Client: The target is a glycosyl hydrolase-like 10 domain-containing protein from Roseburia sp. AM59-24XD.

Target sequence: MINKMVQTIYSTVKKQDEKLLFGISPAGNIEYAESLGCDLATWLSEDGYIDYIVPQIYWSDQYRMGRKVTSLYTNRLNKWVNLNKNNTSMYIGLATYRAGTYSSSDLGWRRKNNNLVSQIKKEKAAGCDGFVLFSSSYMYHSRAAKEMKNYRNYIR

Starting nanobody, numbered sequentially: QVQLVESGGGLVQPGGSLRLSCAASGFFDSISIMAWFRQAPGKEREGVSWLRFDSGSTTYVDSVKDRFTISRHNANNTVYLQMNMLKPEDTAIYYCAAFIIMKKVRIVHLSIYWGQGTQVTVSS

Modelled complex:
């Protein structure tokens, strides 16, 4: 059902104006997004669904799963890139709101203040088309100050 | 952001009726489509019915046609699913979903929001 709705929206948008770009921001965990009815393999391998996609990859590369610390951002980024058979425009959603926060599972946001810079470098190296910061309201939050200073220095 | 709360589920005998409600808060005026989905144990989540807010147009999967009716109250933030002639096969968790389609200059973007679900059990 979601596939047919996505196709219907796509065709309607293109009938209105072929230059309009249609896209979606699914959860960055592919298996979870698919459990909610997002047929990502089809959308990223066949025409007629989307022009762009913004996976919400909201984890650091120091993510604890039990006793093991994993590079979860990089692992999920690579899964999305590998799934993208149709060269759909891919912009990586990044969790600005996590900067400076403490989490027992997601250790990178407290341990380092270069998470966003590292993530942007990796999506560029993987051939993605850019990034989207979620959300602009957190860019000036005092909790995020050190992270955002490094970000602003990098993009200058 | 949109928050959706389903209610009205319960236990009912075959042939009975239930009315599900989906109360929306947040960006209700931005919603383009409200839909009902269901998920039976061990099965994938499937669409049941949806309502277009721009036209009032309704759509149903074949298995529920003529038994279920999706509707909306014009003055409130609520969408309903009237379920009649219920069968054991209708036993599932029913989820409300809101589809927000935003157009900004040259971009059309789809956002999907889900409720937590309400259990419907059809059993003798």
């Amino acid at each position: 059902m979601i596939n047919k709705m996505v196709q219907t929206i796509y065709s309607t948008v293109k009938k209105q104006d072929e230059k309009l770009l249609f896209g979606i921001s699914p959860a960055g965990n592919i298996e979870y997004a698919e459990s909610l009815g997002c047929d990502l393999a089809t959308w990223l391998s066949e025409d007629g669904y989307i022009d762009y996609i913004v996976p919400q990859i909201y984890w650091s590369d120091q993510y604890r799963m039990g006793r093991k610390v994993t590079s979860l951002y990089t692992n999920r980024l690579n899964k999305w890139v590998n799934l993208n058979k149709n060269n759909t425009s891919m912009y990586i959603g990044l969790a600005t709101y996590r900067a400076g926060t403490y989490s027992s599972s997601d250790l990178g946001w407290r341990r380092k203040n270069n998470n966003l810079v590292s993530q942007i470098k990796k999506e560029k190296a993987a051939g993605c088309d850019g990034f989207v910061l979620f959300s602009s309201s957190y860019m000036y939050h005092s909790r995020a100050a050190k992270e955002m200073k490094n970000y602003r220095n990098y993009i200058r | 952001q949109v928050q959706l709360v389903e209610s009205g589920g319960g236990l009912v005998q075959p042939g009975g009726s239930l009315r599900l409600s989906c109360a929306a808060s947040g960006f209700f005026d931005s919603i383009s489509i409200m839909a009902w989905f269901r998920q039976a144990p061990g099965k994938e989540r499937e669409g049941v019915s949806w309502l277009r807010f721009d036209s009032g147009s309704t759509t149903y999967v074949d298995s529920v046609k003529d038994r279920f009716t999706i509707s909306r109250h014009n003055a409130n933030n609520t969408v309903y699913l009237q379920m009649n002639m219920l069968k054991p096969e209708d036993t599932a968790i029913y989820y409300c979903a809101a589809f927000i389609i935003m157009k900004k200059v040259r971009i059309v973007h789809l956002s999907i929001y889900w409720g937590q679900g309400t259990q419907v059990t059809v059993s003798s």

Consultant: All the structures and binding effects here are computed rather than measured.

Client: The first candidate is I107L in the binder's CDR3, where isoleucine rests against target Y52. Which ranks higher, this or the starting design?

Consultant: Neither; their predicted binding looks equivalent. Leucine touches target L21 instead, apparently an even trade. The starting design remains the incumbent.

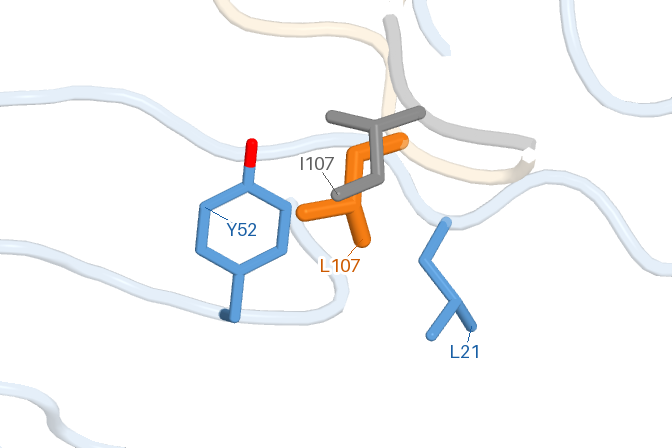
I107L beside target L21 and Y52, with the old side chain gray, the new orange and target residues blue. Here and below, any dashes link polar atoms that lie close in one sampled model; the description keeps to bonds found in a majority of the models.

Client: Next is I107F with H109I. Binder H109 lies along target G23, I24, S25 and Y52, hydrogen-bonding to all but I24. True or false: the pair weakens binding.

Consultant: False; predicted binding strengthens, making this the incumbent. F107 spans target L21 and Y52, while I109 meets target I24, S25 and V54. Nonpolar packing may outweigh the lost hydrogen bonds, though neither substitution can take sole credit.

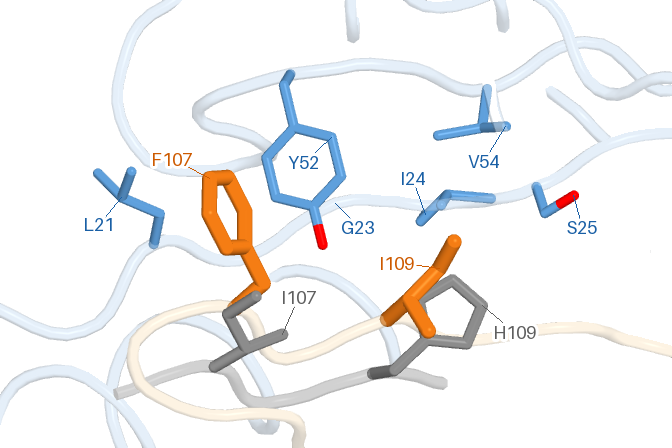
H109I and I107F with target L21, G23, I24, S25, Y52 and V54.

Client: Binder R106 and L110 form backbone hydrogen bonds with a target strand, and L110 nestles against target I9, F22 and I24. Would binding suffer with R106M and L110Y?

Consultant: Yes, predicted binding suffers badly. No reliable pose emerges, so it is only a guess that tyrosine is too large for leucine's nonpolar site.

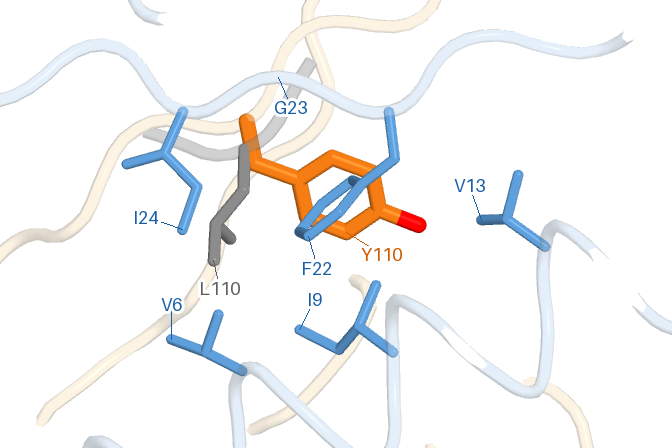
L110Y among target V6, I9, V13, F22 and I24.

Client: Are F99Y and F107Y worth it? These CDR3 rings touch the target at M5, and at L21 and Y52, respectively.

Consultant: Probably not; binding is predicted to fall. Both tyrosines keep those partners and Y99 adds target I2, but binder I101 loses target I9. One or both hydroxyls may be poorly suited to such greasy surroundings.

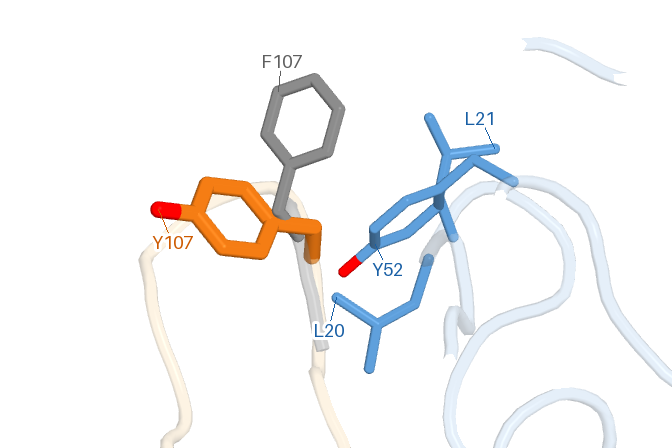
F107Y beside target L20, L21 and Y52.

Client: F107V and I109F replace the ring on target L21 and Y52 and the isoleucine on target I24, S25 and V54. How well does this candidate bind?

Consultant: Far less well than the incumbent, the predictions say. V107 keeps the same partners, while F109 shifts to target G23 and Y52. The aromatic and branched side chains seem unable to trade places.

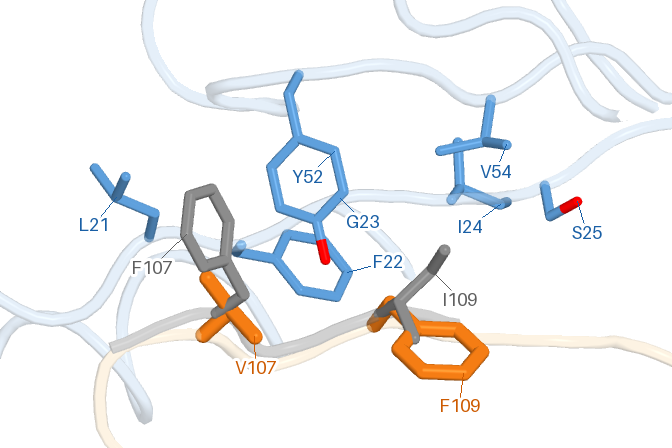
I109F and F107V with target L21 through S25, Y52 and V54.

Client: Evaluate F28T, at a CDR1 position with no lasting target contact.

Consultant: There is no discernible effect on predicted affinity. Threonine makes no lasting contact either, which probably explains it. F28 stays.

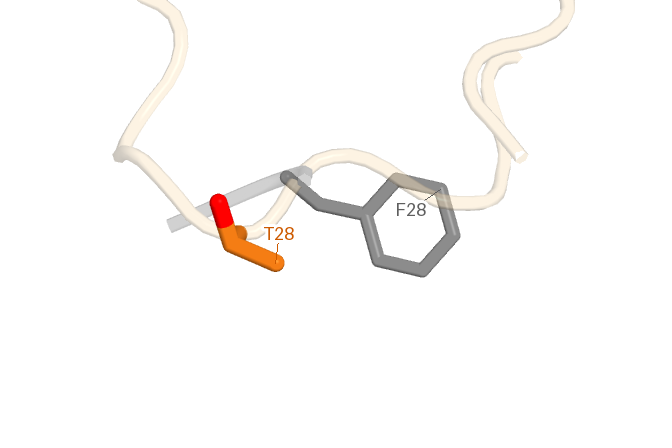
F28T, with no target residue close enough to draw.

Client: Rank F107I with I109L against the incumbent, whose F107 covers target L21 and Y52 and whose I109 meets target I24, S25 and V54.

Consultant: The incumbent is predicted to bind more strongly. L109 finds target G23, I24, S25 and Y52, but I107 only grazes its neighbors. Losing the ring's broad surface may contribute.

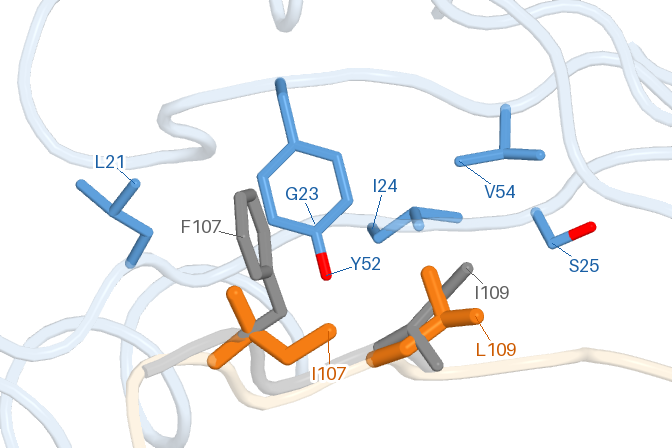
I109L and F107I with target L21, G23, I24, S25, Y52 and V54.

Client: Binder K103 skims target Q16 and L20, while L110 sits against target I9, F22 and I24. True or false: K103L with L110F weakens binding.

Consultant: True, modelled binding is weaker. L103 hardly reaches target L20. F110 keeps leucine's contacts, but neighboring I109 loses target I24 and S25, suggesting that the ring may disturb the local fit.

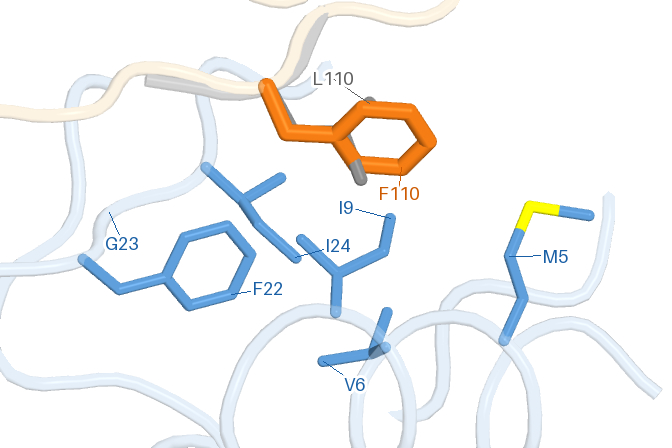
L110F among target M5, V6, I9, F22 and I24.

Client: S57 in CDR2 has no stable contact with the target. Would S57I hurt binding?

Consultant: No, it is expected to hold steady. Isoleucine also finds no partner, so its added nonpolar surface apparently goes unused. The incumbent stands.

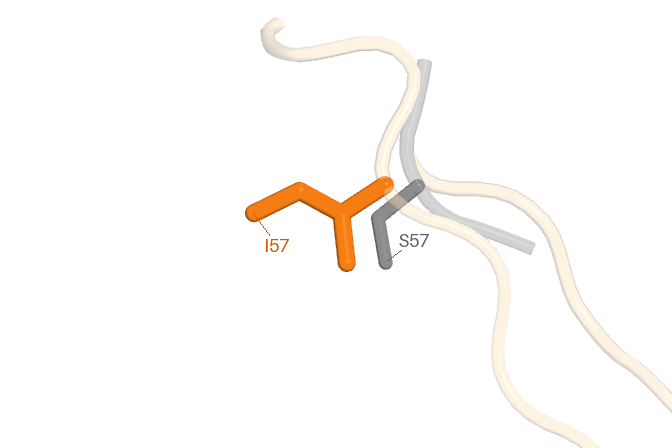
S57I, with no target residue near enough to show.

Client: What about V105G with S111F in CDR3? The valine just brushes target L20, and the serine target S25. Worth it?

Consultant: Probably, yes. A gain is predicted, and both join the incumbent. G105 still only brushes target L20, while F111 lies against target S25 and F134. The gain could reflect that packing, glycine's backbone freedom, or both.

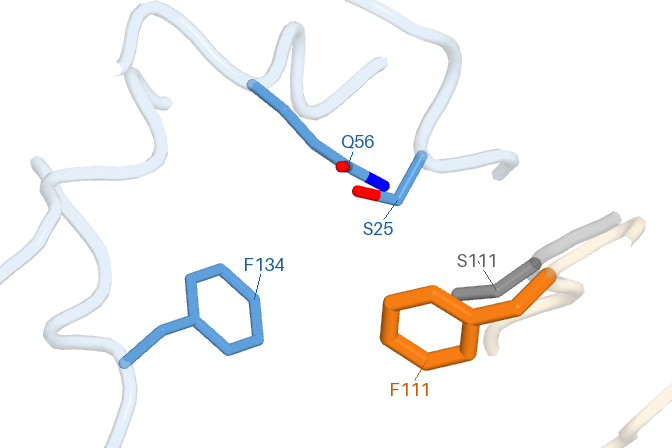
S111F beside target S25, Q56 and F134.

Client: I33 in CDR1 touches target M5, and binder L110 now leans on target F22 and I24. How is binding after I33V and L110H?

Consultant: Much poorer, by prediction. V33 touches target M5 and I9. H110 keeps the backbone bonds and meets target I9 and F22 but loses I24, and binder V108 loses target F22. A polar ring in this hydrophobic patch is the likelier cause, though the pair leaves that open.

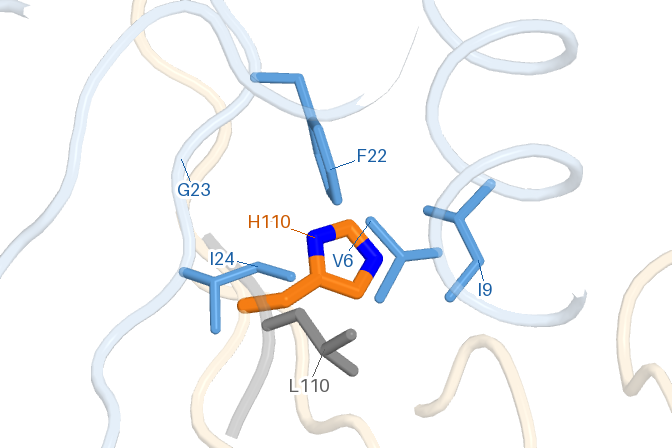
L110H among target V6, I9, F22, G23 and I24.

Client: Evaluate S32A in CDR1, where serine has no persistent target contact.

Consultant: Predicted affinity increases, and this becomes the incumbent. Alanine settles against target I9, which binder I101 releases. In CDR2, W50 and R52 gain target T8, and R52 hydrogen-bonds to target T12. A small nonpolar side chain may help the target helix sit better.

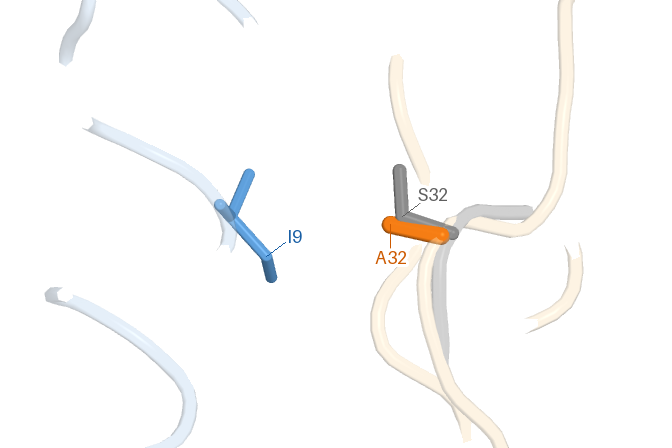
S32A beside target I9, with the old binder laid onto the new pose.

Client: How do F107Y and L110F together rank against the incumbent? F107 contacts target L21 and Y52; L110 contacts target I9, F22 and I24.

Consultant: The incumbent's computed binding is far stronger. Both new residues keep those partners, although binder V108 loses target F22. The contacts alone hardly explain so large a drop.

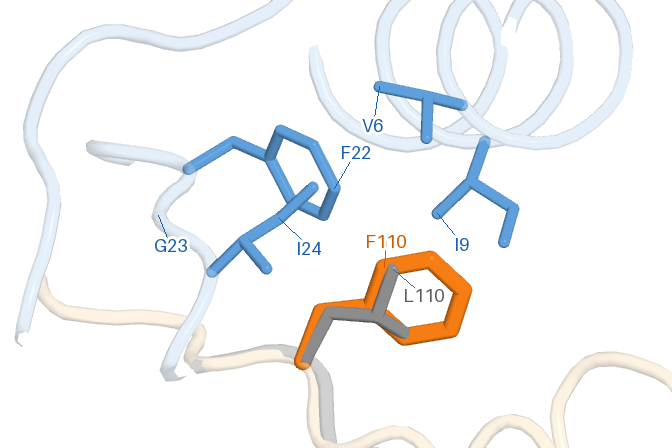
L110F with target V6, I9, F22, G23 and I24.

Client: True or false: L110F alone, at that same site on target I9, F22 and I24, weakens binding.

Consultant: True, and the predicted loss is large. The backbone bonds survive, while the ring exchanges target I9 for V6. Hydrophobicity seems insufficient here; the site probably needs leucine's size and shape.

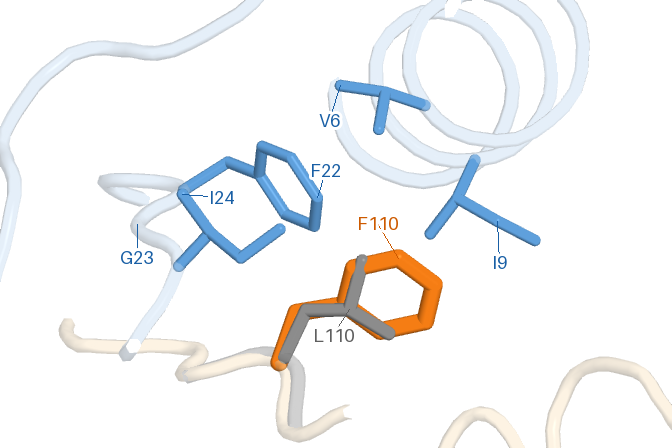
L110F as a single substitution, among target V6, I9, F22, G23 and I24.

Client: Binder F99 now touches target I2, M5 and I9, and F111 touches target S25 and F134. Would binding suffer with F99R and F111L?

Consultant: Yes, a severe loss is predicted, with no trustworthy pose to inspect. Placing arginine's charge against a nonpolar helix face is a plausible cause, but F111L may contribute.

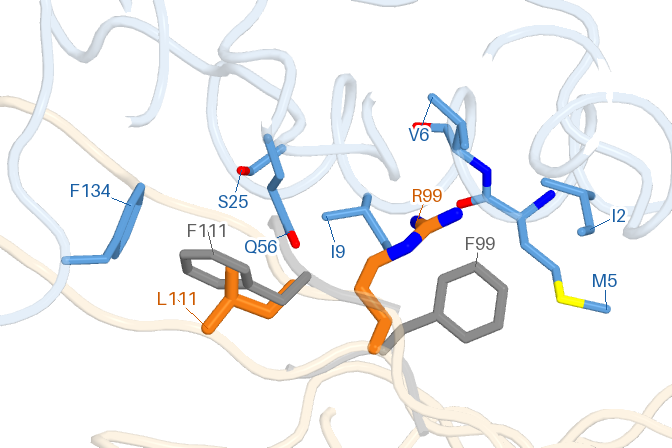
F111L and F99R laid onto the earlier design's pose, near target I2, M5, I9, S25 and F134.

Client: Is I109V worth making? The incumbent's isoleucine now rests only on target S25.

Consultant: Not for binding; no change is expected. Valine touches target I24 and S25, so a smaller side chain with similar branching seems sufficient. I109 stays.

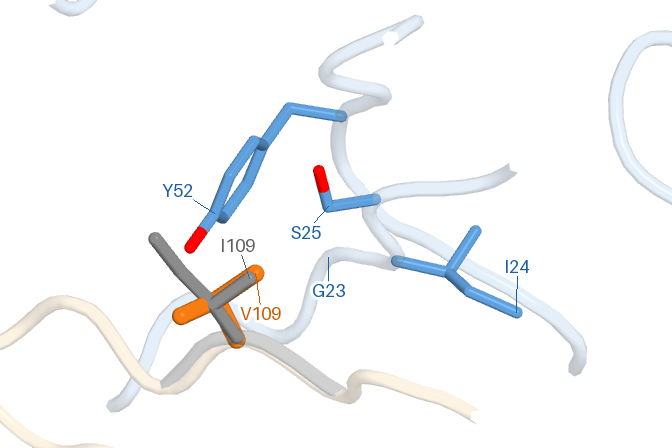
I109V beside target G23, I24, S25 and Y52.

Client: How well does the nanobody bind after F111H replaces the ring lying on target S25 and F134?

Consultant: About as well as before, by prediction, so F111 stays. Histidine keeps target S25 but loses F134, suggesting that this aromatic contact is dispensable.

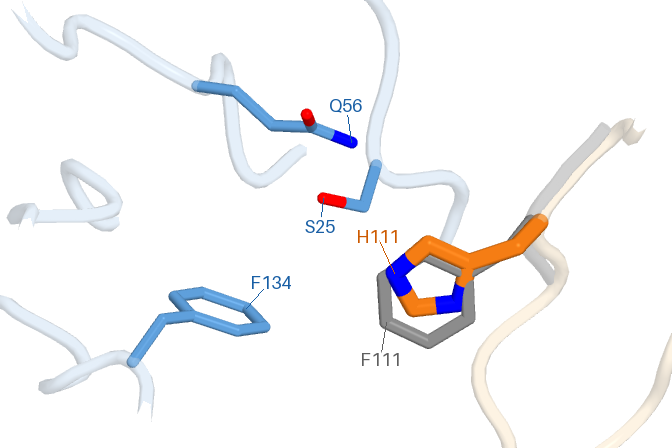
F111H beside target S25, Q56 and F134.

Client: Which design comes out best overall?

Consultant: The one carrying S32A, V105G, I107F, H109I and S111F. It is predicted to bind far better than the start, with a confidently modelled interface.

Its sequence: QVQLVESGGGLVQPGGSLRLSCAASGFFDSIAIMAWFRQAPGKEREGVSWLRFDSGSTTYVDSVKDRFTISRHNANNTVYLQMNMLKPEDTAIYYCAAFIIMKKGRFVILFIYWGQGTQVTVSS

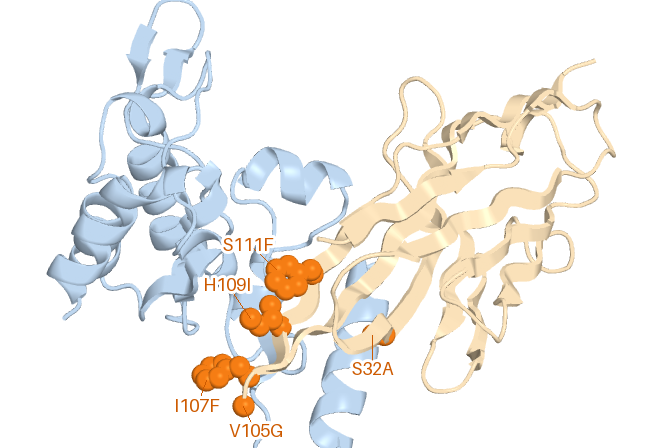
The final complex, with the target pale blue, the binder pale orange and side chains that differ from the start as orange spheres.

Client: What does this target want from a binder?

Consultant: The predictions favor backbone pairing surrounded by nonpolar packing. Binder R106, V108 and L110 hydrogen-bond along the target backbone at L21, G23 and S25. Binder A32, I33, F37, W50, F99 and W114 cover the target helix face bearing I2, M5 and I9, while R52 bonds to target T12.

On the binder, they favor alanine at 32, leucine at 110, and phenylalanine at 107 alongside isoleucine or valine at 109. Glycine at 105 and a ring at 111 are favored together, with histidine serving about as well as phenylalanine.

They argue most clearly against rings at 110, though only phenylalanine appears there as a lone substitution. Candidates that make F99 or F107 more polar, or shrink F107, also lose predicted affinity, always in pairs, so keeping both phenylalanines is the safer choice.